The target is a GrpB family protein from Protofrankia.

Target sequence: MTRGPELIGGVEHRVIQVVDYDPAWPVRFQAERGRIEAALGSRARRVAHIGSTSVPGLAAKPIVDIQVSVPDLEDEPGYVAPLEAAGYRLRVWAAEHRMVRTPDLAVHVHICPVDR

Starting antibody Fv, numbered sequentially along each chain: VH: QVQLVQSGAEVKKPGASVKVSCKASGYTSTDAWTSWVRQAPGQGIEWMGWINMGSGTTNYAQKVQGRVTMTTDRSTSTAYMDLRSLRSDDTAVYYCARYYPAQPDPRGRRILMEVWGQGTTVTVSS VL: DVVMTQSPLSLPVTLGQPASISCRSSQSLLLSTGTNLLNWFQQRPGQSPRRLIYKASNRASGVPDRFSGSGSGTDFTLKISRVEAEDVGFYYCMQKSQRPFTFGGGTKVEIK

A model of the two together, with the target as the first chain:
């Protein structure tokens, strides 16, 4: 049986509702970008605000989604450990993707390999 | 020059537990993963799971989920694999493998090294 | 689970001659980046496994250049250009594209 992404810590039951656009979302992204870049240095090849909270004025679930490109996704100690030391926790494992998130569950950081 | 030394052979009865240790020397960075695999007599290799040496985050193969616990002692660079509710088909040589970064080149690139322990024979018999 | 199938199961070779081992996966191991998550391991008699090749074609540190890997998607090959006595043992492919990580059944290389 082929399975999709693996959830570290298993299934969670959480109710998240769409809310009006919050201009604090881009501010939160910039703070998290700084934290990610400090943790990863040159290994953070691209750090971008993505998803619905990145669209000004759009009502969305209040989750800041960030995409981070790294040179080698298989080198998990090179980015998982520094990001966990910076306060993130690994949540999703998949062949082409990892996701770490903040303890307040408001920020999801999606880690992908760099484009070729 | 990382070397992994595993604990000695074990003989167990069905229903018991076994805890295998895997201690590294030469490199102790939290930038490492330890995988556990096993090889039944005359058989191929089966992956059991892995653990992040720094955070303690684990991932187990579904076949052993619920019976296995992997832990670390970072102060001694030791990984542990505890397999419970042993059955005769758990008889195997158990190996640990450590993935750790080599010293980065001047551009900060990381090359992952892989070293294996010597193996621990676990025999489960009535 | 991804099924890994190796052939041949037994490979008698003459010293100094080439050897070739095939591995097929039940699903593609090719990522959108062009990387194949396929490793090759050697296990000499009485020893633990040793990684030879990672990402289908990259030799691990300390592995002699007579070992090479090739292939993509579902079909992979390990080659030994000139077999030496120390190359006797079992060879396994392993996929890392999906958990659980799975190994092929192994190929025994022996000197005839």
């Amino acid at each position: 049986m082929t399975r999709g992404p693996e959830l570290i810590g298993g299934v969670e039951h959480r109710v998240i509702q769409v809310v009006d656009y919050d201009p604090a979302w881009p501010v939160r992204f910039q703070a998290e970008r700084g934290r990610i870049e400090a943790a990863l240095g040159s290994r953070a090849r691209r750090v971008a605000h993505i998803g619905s909270t990145s669209v000004p004025g759009l009502a969305a679930k209040p989750i800041v989604d960030i995409q981070v490109s790294v040179p080698d996704l298989e080198d998990e100690p090179g980015y998982v450990a520094p990001l966990e030391a910076a306060g993130y926790r690994l949540r999703v494992w998949a062949a082409e993707h990892r996701m770490v998130r903040t303890p307040d569950l408001a920020v999801h950081v999606h880690i992908c390999p760099v484009d070729r | 020059q990382v070397q992994l030394v595993q604990s000695g052979a074990e003989v167990k009865k069905p229903g018991a537990s076994v805890k295998v240790s895997c201690k590294a020397s030469g490199y102790t960075s939290t930038d490492a993963w330890t995988s556990w695999v096993r090889q039944a007599p005359g058989q191929g290799i089966e992956w059991m799971g892995w653990i992040n040496m720094g955070s303690g985050t684990t991932n187990y193969a579904q076949k052993v989920q619920g019976r296995v616990t992997m832990t670390t002692d970072r102060s001694t660079s030791t990984a542990y694999m505890d397999l419970r509710s042993l059955r005769s088909d758990d008889t195997a040589v158990y190996y640990c493998a450590r993935y750790y970064p080599a010293q980065p080149d001047p551009r900060g690139r990381r090359i992952l090294m892989e070293v294996w322990g010597q193996g621990t024979t676990v025999t489960v018999s009535s | 689970d991804v099924v890994m199938t190796q052939s041949p199961l037994s490979l008698p070779v003459t010293l100094g001659q080439p050897a070739s081992i095939s591995c097929r996966s039940s699903q593609s191991l090719l990522l959108s980046t062009g990387t194949n998550l396929l490793n090759w391991f050697q296990q000499r008699p009485g020893q633990s496994p040793r990684r030879l090749i990672y990402k289908a074609s990259n030799r691990a540190s300390g592995v002699p250049d007579r070992f090479s890997g090739s292939g993509s998607g579902t079909d992979f090959t390990l080659k030994i250009s000139r077999v030496e006595a120390e190359d006797v043992g079992f060879y396994y492919c392993m996929q890392k594209s999906q958990r659980p990580f799975t190994f092929g059944g192994g190929t025994k290389v022996e000197i005839k």

All structures and binding outcomes here were computed, and none were measured.

The first mutant combined heavy D31L+N52T with light L31I+S32G. Heavy Asp31 had grazed target Pro77 and Ala81, and heavy Asn52 target Val80. Light Leu31 had rested against target Ala95 and Glu96, while light Ser32 hydrogen-bonded to that glutamate. Computed binding went down sharply, and no reliable pose emerged. Disturbing the hold on Glu96 may have contributed, but the substitutions were not separated.

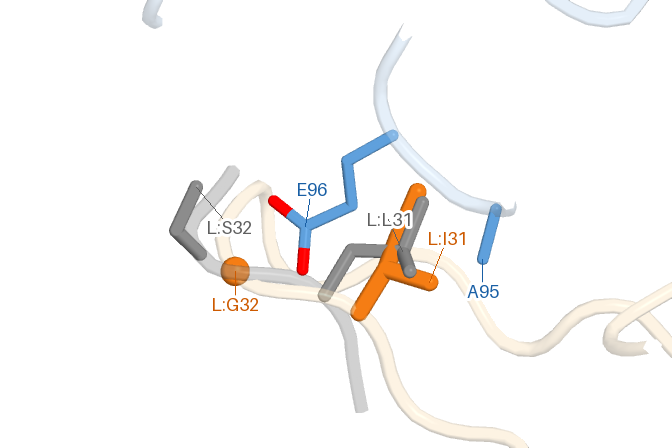
Light L31I+S32G near target Ala95 and Glu96, with old side chains gray, new ones orange and target residues blue. Dashes in these pictures mark polar contacts in a single prediction; only those that persist from model to model count as bonds in the text.

Light R99Y replaced a CDR-L3 arginine that lay against target Trp93 and formed a salt bridge with target Glu6. Predicted binding was greatly reduced from the start, and the complex could not be modelled with confidence. A broad, rigid ring may fit poorly where a flexible chain had been.

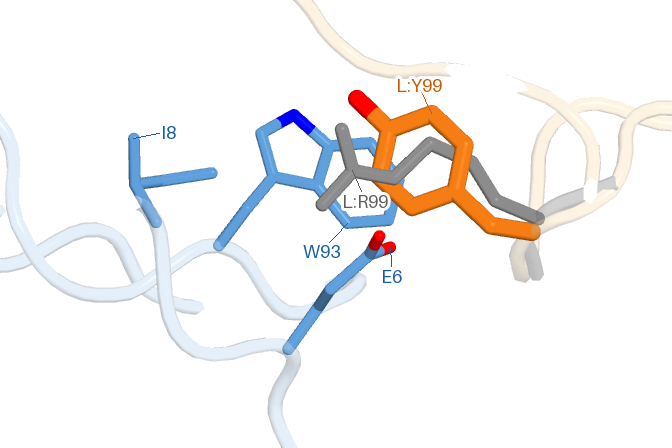
Light R99Y, overlaid on the earlier pose, with target Glu6, Ile8 and Trp93.

Light L31T changed only the CDR-L1 leucine touching target Ala95 and Glu96. This mutant was predicted to bind far more weakly than the start. Its pose was uncertain, but threonine is shorter and more polar, and probably covers that loop less well.

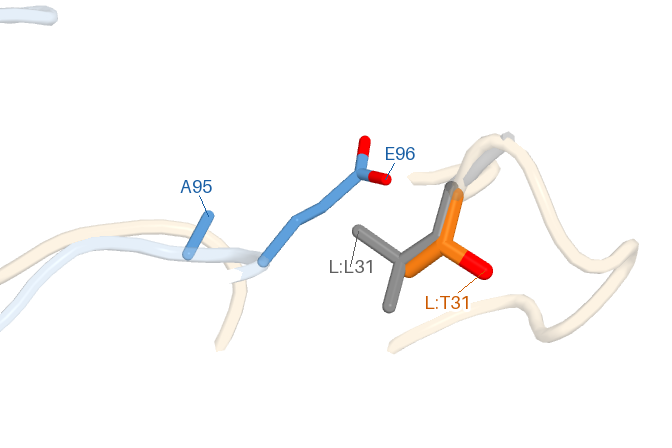
Light L31T beside target Ala95 and Glu96.

Next came heavy S55R+Y99R with light S97I+R99K. Heavy Ser55 had hydrogen-bonded to target Glu84, and heavy Tyr99 had no consistent partner. Light Ser97 had skimmed target Trp93 and Ala95, and light Arg99 had engaged target Glu6 and Trp93. Computed binding went up substantially, making this the best design so far.

Heavy Arg99, in CDR-H3, formed a salt bridge with target Glu76, hydrogen-bonded to the backbone of target Glu74 and leaned on target Pro77. Heavy Arg55 lay along target Glu84 and Arg89, despite sharing the latter's charge. Light Ile97 reached target Arg3 and Ala95, while light Lys99 kept only target Trp93. Placing a positive charge in the acidic patch plausibly helped, though this mutant alone could not apportion the credit.

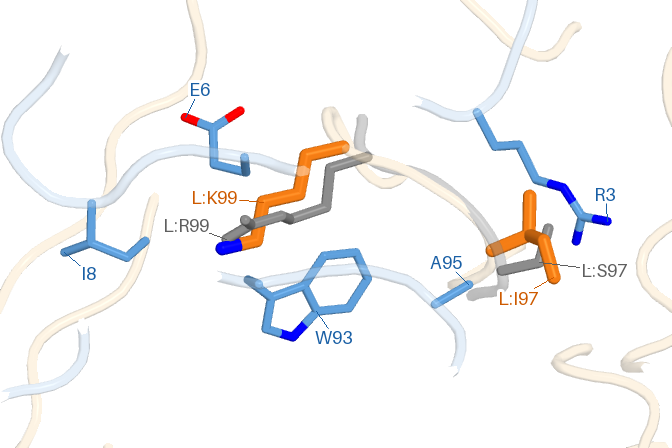
Light R99K+S97I with target Arg3, Glu6, Ile8, Trp93 and Ala95.

Heavy R99I then removed the new arginine that engaged target Glu74, Glu76 and Pro77. It was expected to hurt badly relative to the best design so far. Isoleucine only brushed Pro77, and heavy Trp50 and light Ile97 lost touch with target Leu90 and Arg3, respectively. The site apparently needs arginine's reach, charge and hydrogen bonding.

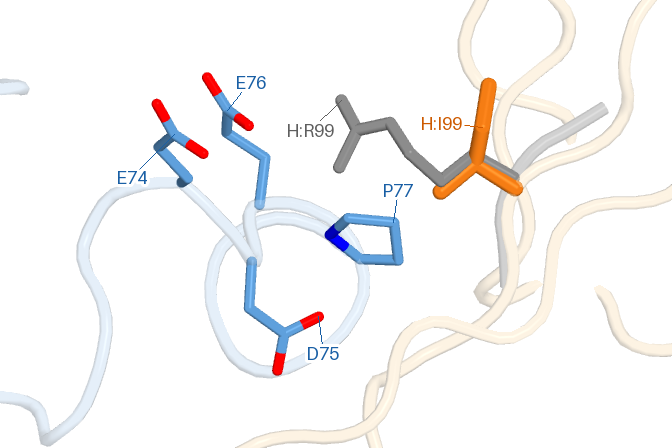
Heavy R99I with target Glu74, Asp75, Glu76 and Pro77.

Light K99L replaced the lysine resting on target Trp93. Predicted binding was improved, and this became the best design so far, the parent for further mutants. Leucine contacted both target Trp93 and Glu6. Lysine had made no salt bridge, so a nonpolar side chain probably suited the tryptophan at little cost, without the bulk of the earlier tyrosine.

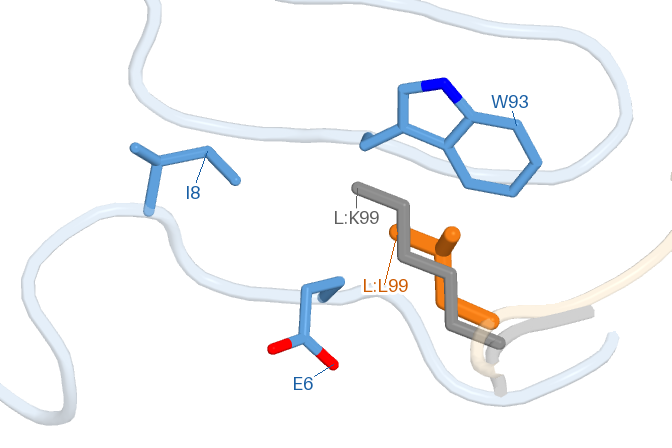
Light K99L with target Glu6, Ile8 and Trp93.

Heavy N59Y altered a CDR-H2 asparagine that hydrogen-bonded to target Glu6 and touched target Ile8. Predicted binding was essentially unchanged, so asparagine stayed. Tyrosine preserved the hydrogen bond but lost Ile8, suggesting that its larger ring added nothing useful.

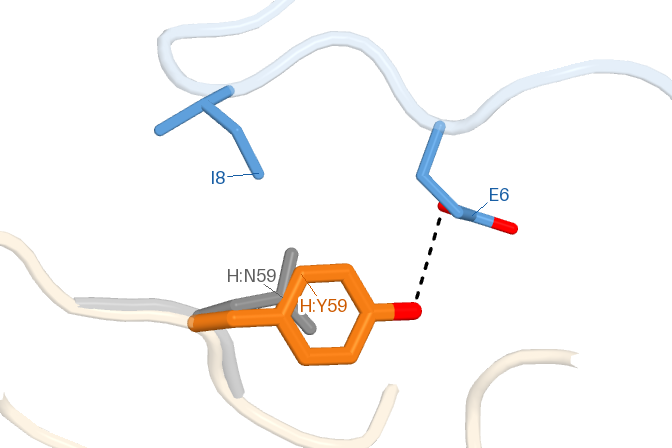
Heavy N59Y beside target Glu6 and Ile8.

Another mutant joined heavy A32G+R55Y+P101S with light L31R. Heavy Ala32 had grazed target Pro77, heavy Arg55 had met target Glu84 and Arg89, and heavy Pro101 had sat against target Pro77 and Gly78. Light Leu31 had covered target Ala95 and Glu96. The combination was predicted to impair binding severely.

The pose shifted. Heavy Tyr55 hydrogen-bonded to target Glu84 and the Leu90 backbone, heavy Ser101 hydrogen-bonded to target Asp75, and light Arg31 paired with target Glu74. However, heavy Gly32 made no steady contact, heavy Trp33 left target Glu76 and Pro77 for Ile8, and heavy Asp31 left target Ala81. The new polar bonds seemingly could not make up for losing the fit against that helix.

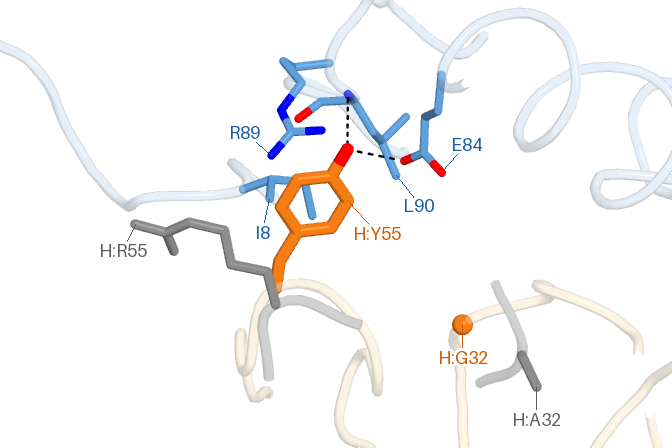
Heavy R55Y+A32G with target Ile8, Glu84, Arg89 and Leu90, the old binder overlaid on the new pose.

Heavy D31N neutralized a CDR-H1 aspartate touching target Ala81. Computed binding stayed about level, and the substitution was not kept. Asparagine contacted both target Ala81 and Pro82. With no salt bridge at stake, the charge probably mattered little.

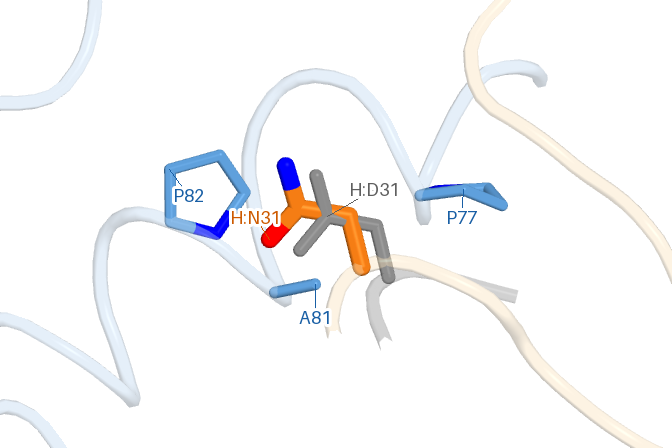
Heavy D31N near target Pro77, Ala81 and Pro82.

Heavy T57V+Y100S was tried with light Q98R+F101L. Heavy Thr57 had hydrogen-bonded to target Glu84, and heavy Tyr100 had lightly touched target Asp75 and Pro77. Light Gln98 had skimmed target Arg3 and Trp93, while light Phe101 sat against that tryptophan. Computed binding went down steeply, with no dependable pose. Losing the threonine hydroxyl or either aromatic ring could have been responsible.

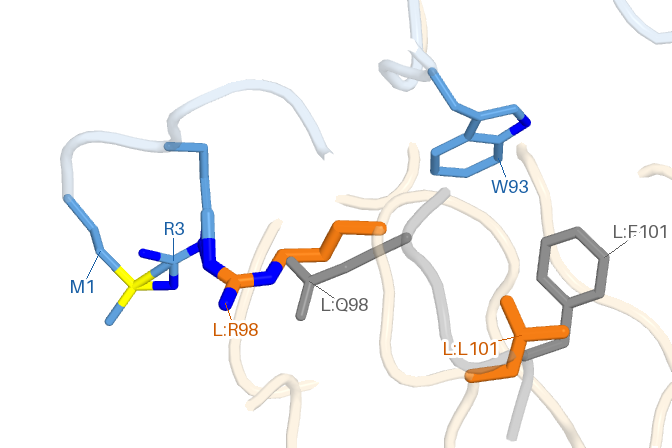
Light Q98R+F101L with target Met1, Arg3 and Trp93.

Heavy W33R+R55E came with light T33L+L37N. Heavy Trp33 had covered target Glu76, Pro77 and Val80, and heavy Arg55 had adjoined target Glu84 and Arg89. Light Thr33 and Leu37 had touched target Pro113 and Glu74, respectively. The mutant was predicted to bind much more weakly, and its placement was unresolved. Removing the tryptophan's broad face and putting an acid beside Glu84 are both plausible causes.

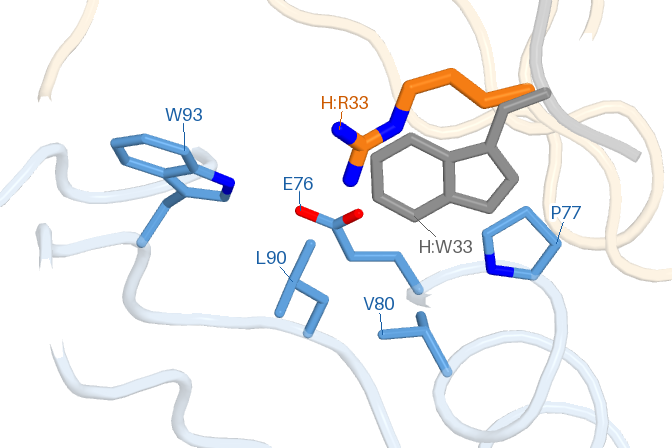
Heavy W33R, overlaid on the earlier pose, with target Glu76, Pro77, Val80, Leu90 and Trp93.

Heavy R110V was combined with light S28R+T33K+F101H. Heavy Arg110 had only brushed target Arg43, Pro71 and Asp75, and light Ser28 had no stable contact. Light Thr33 had met target Pro113, and light Phe101 target Trp93. Predicted binding was heavily reduced, again without a trustworthy pose. A more polar ring beside Trp93 may have contributed, though no substitution was isolated.

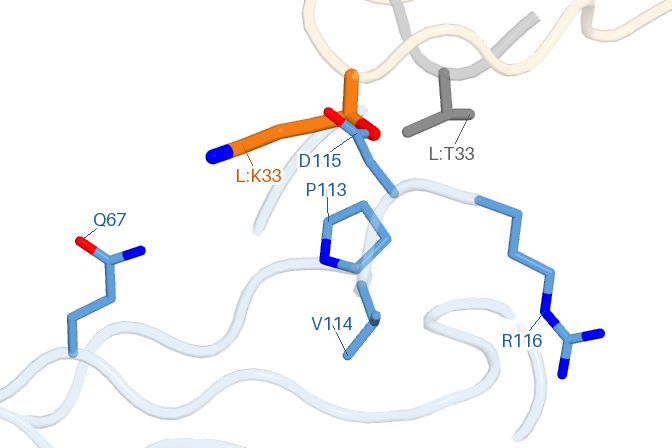
Light T33K with target Gln67, Pro113, Val114, Asp115 and Arg116.

Heavy Y100V shrank the CDR-H3 tyrosine that grazed target Asp75 and Pro77. It was predicted to impair binding. Valine made no lasting contact, heavy Pro101 lost target Pro77, and heavy Ala102 lost its backbone hydrogen bond to target Asp75, although heavy Arg110 gained a salt bridge there. The tyrosine probably helps hold the loop so its neighbors can reach the target.

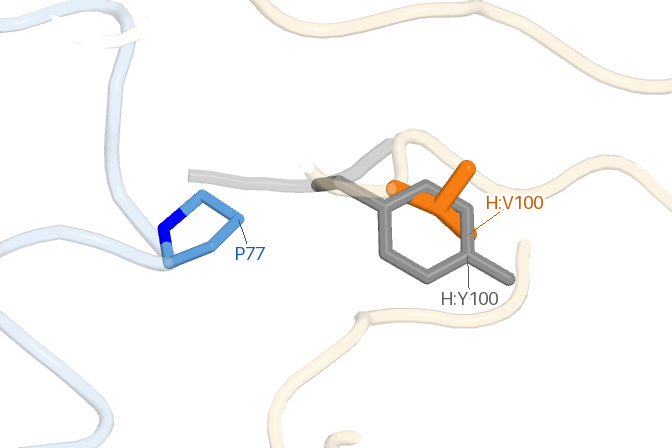
Heavy Y100V near target Pro77.

Light L31T was tried again, now on the best design so far, where the leucine still touched target Ala95 and Glu96. Computed binding went down by a wide margin. Threonine kept only Glu96. Farther away, heavy Trp33 and Arg99 lost target Pro77 and heavy Thr57 lost its bond to target Glu84, while heavy Arg110 paired with target Asp75. Leucine may therefore help seat the whole Fv.

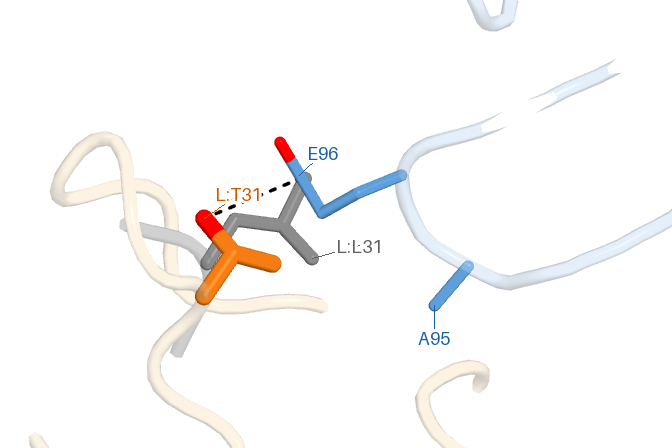
Light L31T with target Ala95 and Glu96.

The best design overall carried heavy S55R+Y99R and light S97I+R99L. It had a confidently modelled interface and was predicted to bind far more tightly than the start.

Final sequences: VH: QVQLVQSGAEVKKPGASVKVSCKASGYTSTDAWTSWVRQAPGQGIEWMGWINMGRGTTNYAQKVQGRVTMTTDRSTSTAYMDLRSLRSDDTAVYYCARRYPAQPDPRGRRILMEVWGQGTTVTVSS VL: DVVMTQSPLSLPVTLGQPASISCRSSQSLLLSTGTNLLNWFQQRPGQSPRRLIYKASNRASGVPDRFSGSGSGTDFTLKISRVEAEDVGFYYCMQKIQLPFTFGGGTKVEIK

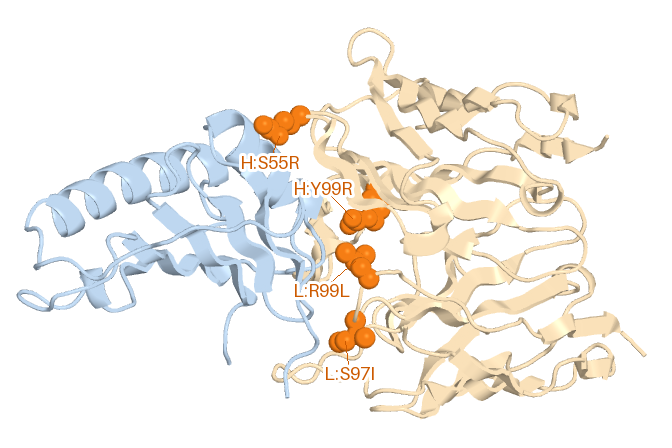
The final complex, with the target pale blue, the binder pale orange and side chains that differ from the start as orange spheres.

Against this target, the predictions favor positive charge at the acidic stretch from Asp72 to Glu76. Heavy Arg99 has the clearest support, with light Lys55 and Lys96 also forming salt bridges. They favor nonpolar cover for target Trp93 and Ala95, supplied by light Leu31, Ile97, Leu99 and Phe101. They also favor keeping heavy Trp33 and Pro101 against target Pro77, with heavy Tyr100 likely supporting the loop. Hydrogen bonds from heavy Asn52 and Thr57 to target Glu84, heavy Asn59 to target Glu6, and light Ser32 to target Glu96 complete the modelled fit.

Heavy 31 tolerated asparagine and heavy 59 tyrosine, without predicted gain. The predictions argue against threonine at light 31, tyrosine at light 99, isoleucine at heavy 99 and valine at heavy 100, and against gaining polar contacts at the expense of the fit around target Pro77.